# Side-chain requirements of a minibinder against a DUF2267 domain-containing protein

The surface covered by the binder was a largely helical, hydrophobic face of a DUF2267 domain-containing protein from Hyphomicrobiales, bordered by charged side chains. A 67-residue minibinder lay against it, making most contacts through its first helix and the rest mainly through its second. Every effect reported here rests on the computed assessment of a predicted structure, and neither structures nor outcomes were measured.

Target sequence: MNEIISRIAAAAGISEETALEAVTIILNFLKKDGPQEEVDKVIAAMPGAENLVSAEERGGGMLGNMLGGAMGAMGALNKLTSAGLDMGEIQTVTRELVKVAREHAGDEIVDKVIDGIPGLGQIV

Starting binder: SDDDIEIIVHAFLIILLLGATRALRLAGAGSEETRRKIRRYERMAEEYARELAEAVRRRRERKAAQQ

Co-folded model of the target and the binder:
Amino acid sequence: MNEIISRIAAAAGISEETALEAVTIILNFLKKDGPQEEVDKVIAAMPGAENLVSAEERGGGMLGNMLGGAMGAMGALNKLTSAGLDMGEIQTVTRELVKVAREHAGDEIVDKVIDGIPGLGQIV
Amino acid sequence: SDDDIEIIVHAFLIILLLGATRALRLAGAGSEETRRKIRRYERMAEEYARELAEAVRRRRERKAAQQ
Repeated sequence: MNEIISRIAAAAGISEETALEAVTIILNFLKKDGPQEEVDKVIAAMPGAENLVSAEERGGGMLGNMLGGAMGAMGALNKLTSAGLDMGEIQTVTRELVKVAREHAGDEIVDKVIDGIPGLGQIV
Repeated sequence: SDDDIEIIVHAFLIILLLGATRALRLAGAGSEETRRKIRRYERMAEEYARELAEAVRRRRERKAAQQ
């Protein structure tokens, strides 16, 4: 995990502390609100990623499953900006995280995530 | 491929931005500051969506060329 965080920090031009916080926020959001099977496989494949994801990532104030997705997205965005990241830095952190995830979990996971995006085939 | 990575990244950013606008509207977008934030997030999401569409097109062309 330390090497992964150092790589992400270097790519985004942020501190390792900020990169660790950003990765933690992103992984917890994906674990809660993302495609469960694919996210679980990525977390299992990346060294130390399971230590960043906790069962209590669902903070208080959740009013039911229908509100969870939008409130989760707002919560994640607020946490990332409060940690000091602008949108360009969030984009770069996410890009490097996806690259690392592919390196550890394989190309099949990436194809499955893409194939699961609704409406994507209609764009082209 | 690099297009696959860009597709996932842009989809993630769009989800964050549009999820935030939905949360702001559900909480009551009565103030002009909140409405400006919603419009800003929507503009950013639209920009990412155009880049997403280009990446999807490149991925589809690449896969067709492999057949």

Each mutant was built on and compared with the parent sequence, meaning the best design up to that point. Changes were carried forward only where stated.

## 1. E6D + L13F

E6D + L13F, in the first helix, was predicted to be deleterious. Binder Asp6 preserved the salt bridge to target Arg95, while Phe13 extended the leucine's contact with target Gln91 to Met87 and Ile90. These broader contacts did not explain the decline.

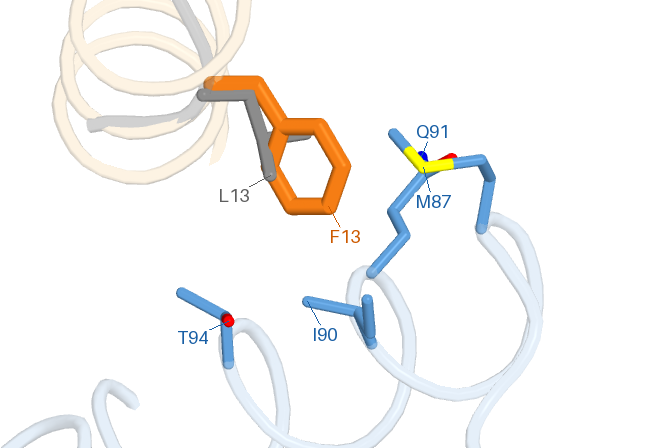
L13F beside target Met87, Ile90 and Gln91, with the old side chain gray, the new one orange and target residues blue. These views use one predicted model apiece and draw its polar contacts as dashes; the text follows the consensus of the predictions, so the two can differ.

## 2. A20P + R22E

Predicted affinity decreased sharply with A20P + R22E, and no reliable complex was obtained. Binder Ala20 had rested against target Met74, whereas Arg22 had lacked a stable partner. Proline cannot donate a backbone hydrogen bond and plausibly distorted the first helix, although the charge reversal may have contributed.

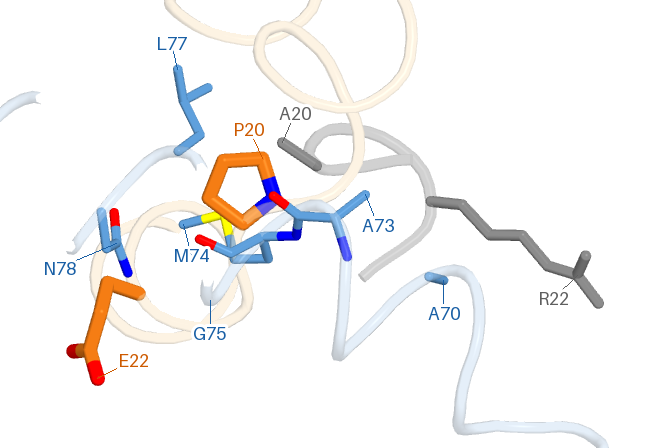
A20P + R22E overlaid on the parent pose, near target Ala70, Ala73 and Met74.

## 3. V9Y + F12Q

V9Y + F12Q underperformed severely in silico, leaving the binding mode uncertain. In the first helix, Val9 had contacted target Thr94 and Arg95, and Phe12 had nestled among target Ile26, Phe29, Leu30 and Thr94. Tyrosine may have been too bulky for the former site, and glutamine too polar for the latter.

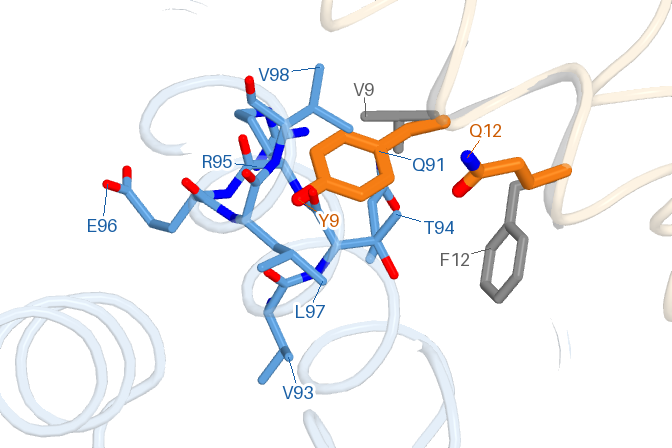
V9Y + F12Q overlaid on the parent pose, near target Thr94, Arg95 and Val98.

## 4. I5V + L24M

I5V + L24M was predicted to improve binding and became the parent sequence. Early in the first helix, Val5 kept the isoleucine's contacts with target Val98 and Lys99 but not Arg102. Binder Met24, like leucine, lay against target Met74, and binder Arg60 gained a hydrogen bond to the target's Ile123 backbone. A subtly better fit was plausible, but neither change could be credited alone.

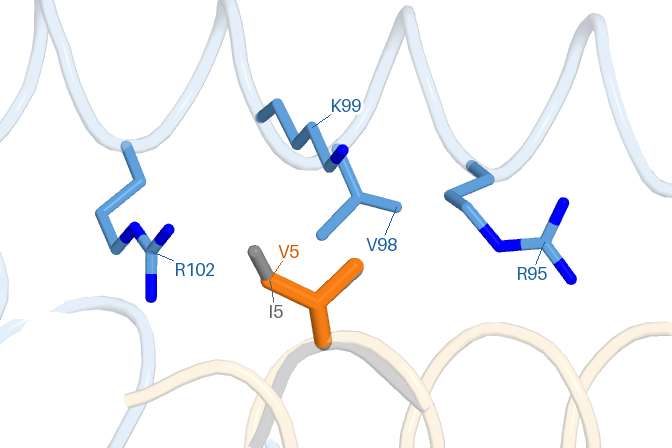
I5V beside target Val98, Lys99 and Arg102.

## 5. V5I + L13K

V5I + L13K was predicted to be strongly deleterious, and the binder could not be placed reliably. Binder Val5 had contacted target Val98 and Lys99, and Leu13 target Gln91. Because the starting design had accommodated Ile5, suspicion fell on Lys13, which probably brought a charge into a partly buried site.

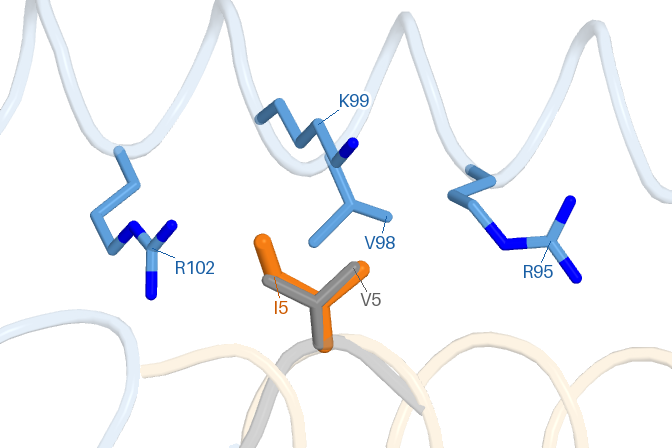
V5I overlaid on the parent pose, beside target Val98, Lys99 and Arg102.

## 6. V5I + H10L

With V5I + H10L, predicted affinity decreased. Binder Ile5 retained target Val98 and Lys99 as partners, and Leu10, like the histidine, only grazed target Gln91. The hydrogen bond from binder Tyr48 to Gln91 disappeared, however, suggesting a disturbance of this polar site.

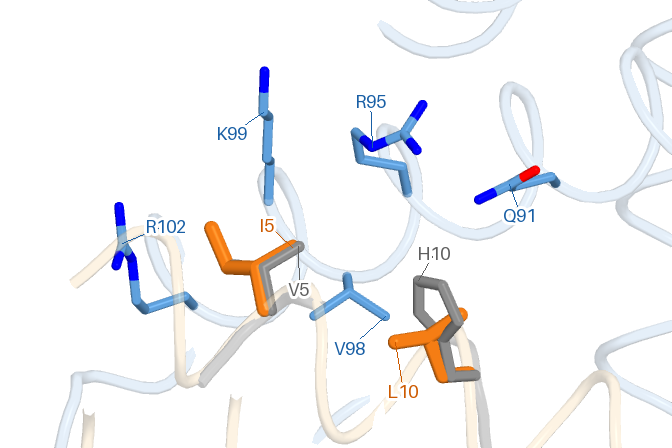
V5I + H10L near target Gln91, Val98 and Lys99.

## 7. S1W + V56W

S1W + V56W was predicted to impair binding substantially. At the binder's N-terminus, Trp1 lost the serine's backbone hydrogen bond to target Arg102, although Asp2 formed a salt bridge there. In the second helix, Trp56 kept target Leu120 but exchanged Ile123 for Ile114, and binder Arg60 lost its bond to the Ile123 backbone. The large indole may have displaced the target's C-terminal segment.

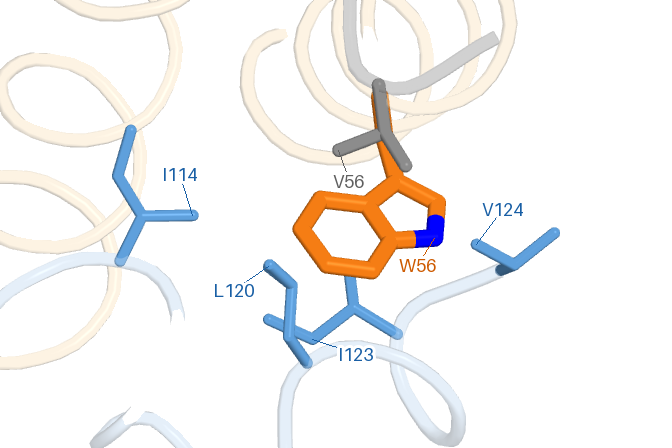
V56W among target Ile114, Leu120 and Ile123.

## 8. A11F + I15W

A11F + I15W was predicted to be neutral and was not retained. Both first-helix positions had only skimmed the target. Binder Phe11 now packed against target Ile117, and Trp15 against target Phe29, Asp33 and Gly34, while binder Val56 lost target Ile123. There was apparently room for aromatic bulk here, but no net reward.

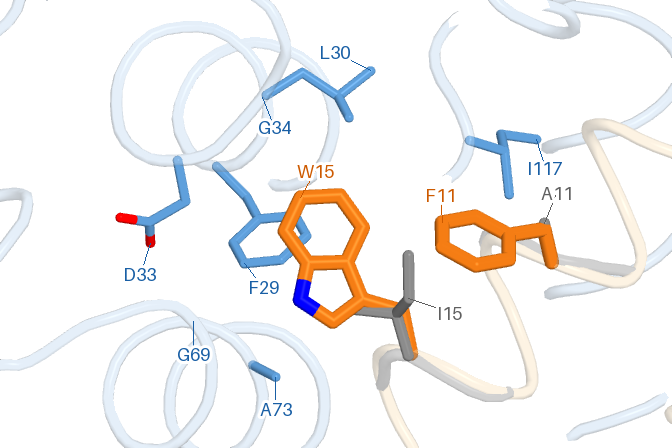
A11F + I15W near target Phe29, Asp33, Gly34 and Ile117.

## 9. S1R + E6P

S1R + E6P underperformed markedly in silico and gave no dependable pose. Binder Ser1 had bonded through its backbone to target Arg102, and Glu6 had paired with target Arg95. Proline removed that acid and may have strained the first helix, while Arg1 added positive charge near an already basic patch.

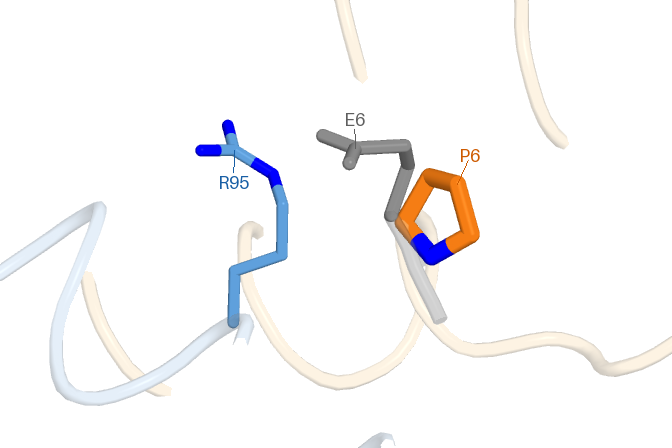
E6P overlaid on the parent pose, beside target Arg95.

## 10. V9A + L17P

A large decrease in predicted affinity followed V9A + L17P, with no well-defined complex. Binder Val9 had packed against target Thr94 and Arg95, and Leu17 against target Met87. A proline midway along the main binding helix was the likelier cause, though alanine may also have left a gap.

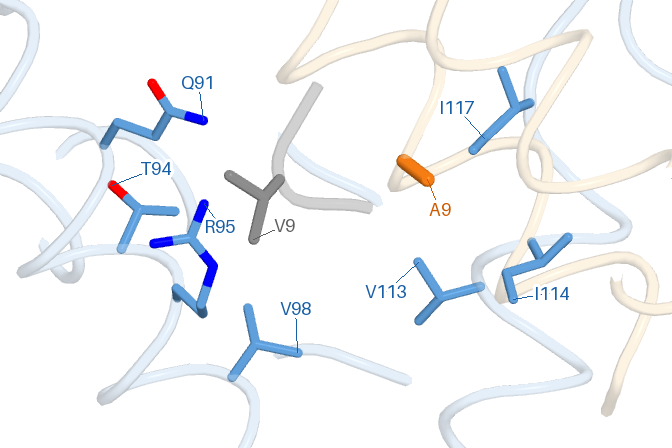
V9A overlaid on the parent pose, near target Thr94, Arg95 and Val98.

## 11. I8V + L16Y + R59I

I8V + L16Y + R59I was predicted to impair binding severely, and its placement was unresolved. Binder Ile8 had occupied a pocket of target Val98, Val110, Val113 and Ile114, while Leu16 had met target Phe29 and Ala73. In the second helix, Arg59 had touched target Ile114 and formed salt bridges with Asp111 and Asp115. Underfilling, crowding and lost charge pairing were all possible explanations.

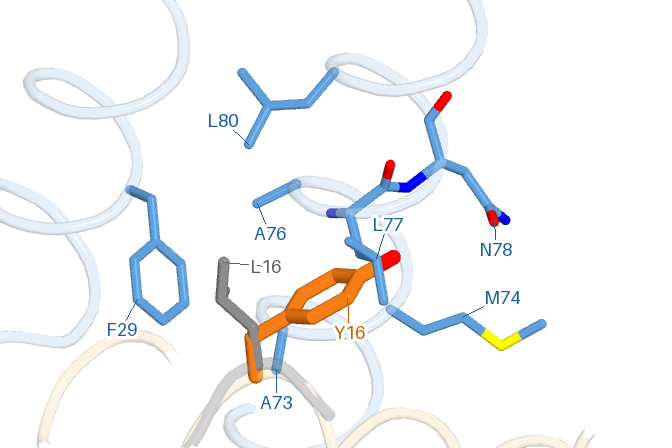
L16Y overlaid on the parent pose, near target Phe29, Ala73 and Leu77.

## 12. D2L + I8L

D2L + I8L underperformed in silico. Binder Leu2, like the aspartate, scarcely reached target Arg102. Binder Leu8 retained target Val98, Val113 and Ile114 but lost Val110, suggesting that isoleucine's branching suited this pocket better, although removal of the acid could also have mattered.

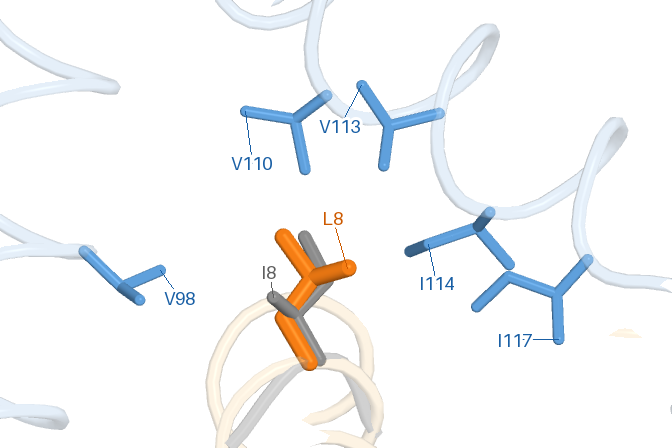
I8L among target Val98, Val110, Val113 and Ile114.

## 13. L17F + V56L

L17F + V56L was predicted to be highly deleterious. Binder Phe17 added target Leu77 to its Met87 contact, while neighboring Leu16 shifted from target Phe29 to Leu77. Binder Leu56 kept target Leu120 but lost Ile123, and the hydrogen bonds from binder Tyr48 to Gln91 and Arg60 to Ile123 disappeared. The larger side chains seemed to have unsettled both helices' fit.

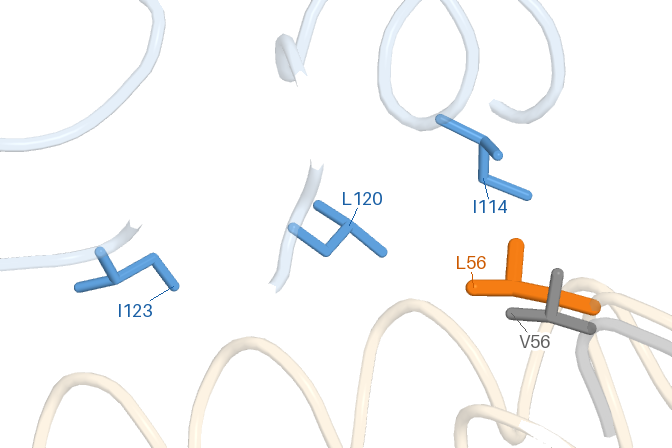
V56L beside target Ile114, Leu120 and Ile123.

## 14. A11S + R59Y

Predicted affinity increased with A11S + R59Y, which became the parent sequence. Binder Ser11 sat closer to target Ile117 than alanine had. Binder Tyr59 replaced the arginine's salt bridges with a hydrogen bond to target Asp111 and maintained contact with Ile114.

The binder's N-terminus also rearranged: Ser1 lost its bond to target Arg102 and Asp4 left Ile114, but Asp2 formed salt bridges with Lys99 and Arg102, and Asp4 with Arg102. The gain may have reflected this network as well as tyrosine's suitability for a mixed polar and nonpolar site.

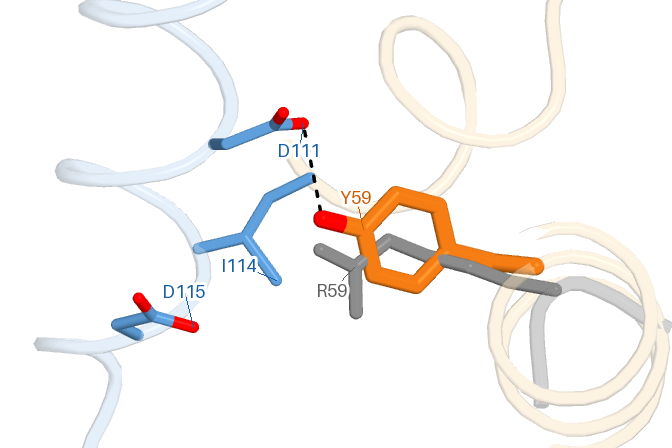
R59Y beside target Asp111, Ile114 and Asp115.

## 15. D4V + M44L

D4V + M44L was predicted to impair binding greatly. Binder Val4 still touched target Arg102 but gave up the salt bridge and the Val110 contact. Binder Asp2 also lost target Lys99, and Val5 lost Arg95 and Val98. In the second helix, Leu44 hardly reached target Met87, the methionine's former partner. These losses apparently outweighed any relief of repulsion from target Asp107 and Asp111.

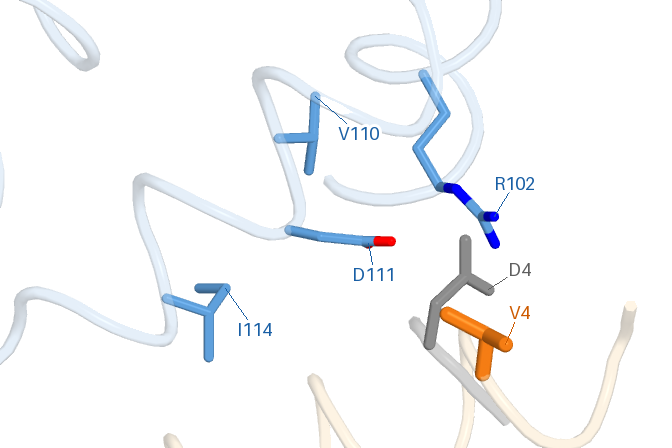
D4V near target Arg102, Val110 and Asp111.

## 16. I7V + I15T + A27M

I7V + I15T + A27M outperformed the parent sequence in silico and replaced it. Binder Val7 kept the contact with target Ile114, and Thr15 remained marginal to target Phe29 and Ala73. Late in the first helix, Met27 reached target Met71 and Met74, where alanine had made no lasting contact, and binder Ala23 gained target Ala70 and Met71. This extended hydrophobic packing was the likeliest source of the benefit, although A27M was not tested alone.

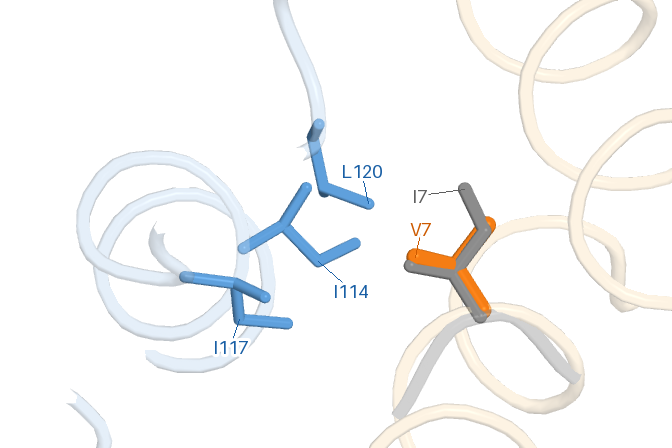
I7V near target Ile114, Ile117 and Leu120.

## 17. D4N + L13A + R57A

Predicted affinity decreased steeply with D4N + L13A + R57A. Binder Asn4 offered target Arg102 a hydrogen bond in place of a salt bridge. Binder Ala13 still touched target Gln91, and second-helix position 57 remained without a steady partner. Despite some new contacts, binder Ser11, Val56 and Arg60 lost target Ile117, Ile123 and the Leu120 backbone, respectively. Weaker charge pairing and reduced bulk may both have shifted the binder.

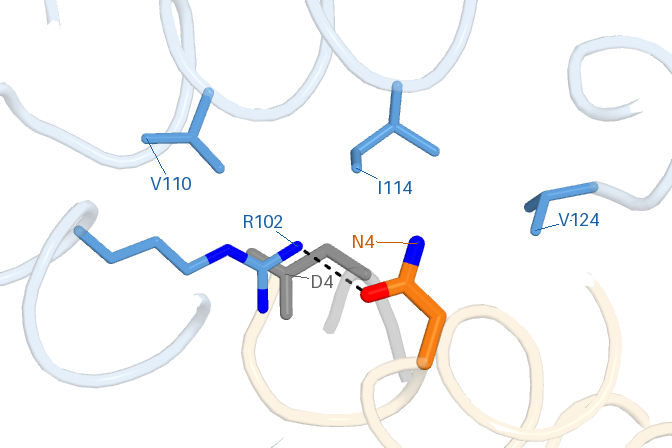
D4N near target Arg102, Val110 and Ile114.

## 18. S11L + Y59L

S11L + Y59L was predicted to be deleterious. Binder Leu11 moved from target Ile117 to Ile114 and Leu120, while Leu59 kept neither the tyrosine's hydrogen bond to target Asp111 nor its Ile114 contact. Binder Asp2 also lost target Lys99. Since phenylalanine had been tolerated at position 11 in an earlier background, losing the tyrosine was the more probable cause.

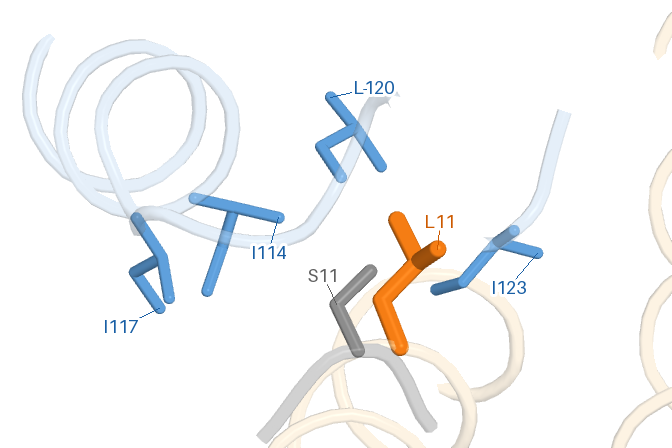
S11L among target Ile114, Ile117 and Leu120.

## The final design and the target's preferences

The best design was mutant 16, carrying I5V + I7V + A11S + I15T + L24M + A27M + R59Y. It far outperformed the starting binder in silico, and its interface was predicted with confidence.

Final binder: SDDDVEVIVHSFLITLLLGATRAMRLMGAGSEETRRKIRRYERMAEEYARELAEAVRRYRERKAAQQ

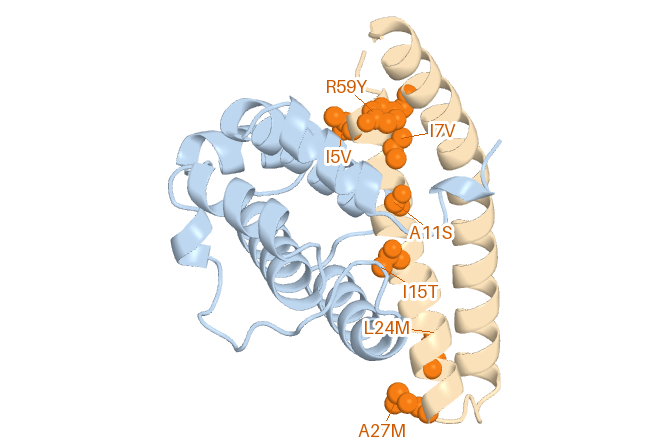
The final complex, with the target pale blue, the binder pale orange and side chains that differ from the start as orange spheres.

Because changes always came in groups, preferences at single positions remained inferences. The predictions favored an unbroken first helix with a closely fitted hydrophobic face: Ile8 in the target's Val98/Val110/Val113/Ile114 pocket, Phe12 against Ile26, Phe29 and Leu30, and aliphatic side chains at binder positions 5, 9, 13, 16 and 17. Further along, they favored a small Ala20 and a flexible Met27 against the target's Met71/Met74 patch.

Around this core, the models preferred acids at binder positions 2, 4 and 6, facing target Arg95, Lys99 and Arg102. On the second helix, they favored Met44 against target Met87, a compact Val56 beside Leu120 and Ile123, and hydrogen bonds from Tyr48 to Gln91, Tyr59 to Asp111 and Arg60 to the target's C-terminal backbone.

The predictions argued against proline in the first helix, polar or charged replacements at binder positions 12 and 13, neutral residues at 4, aliphatic residues at 59 and added bulk at 56.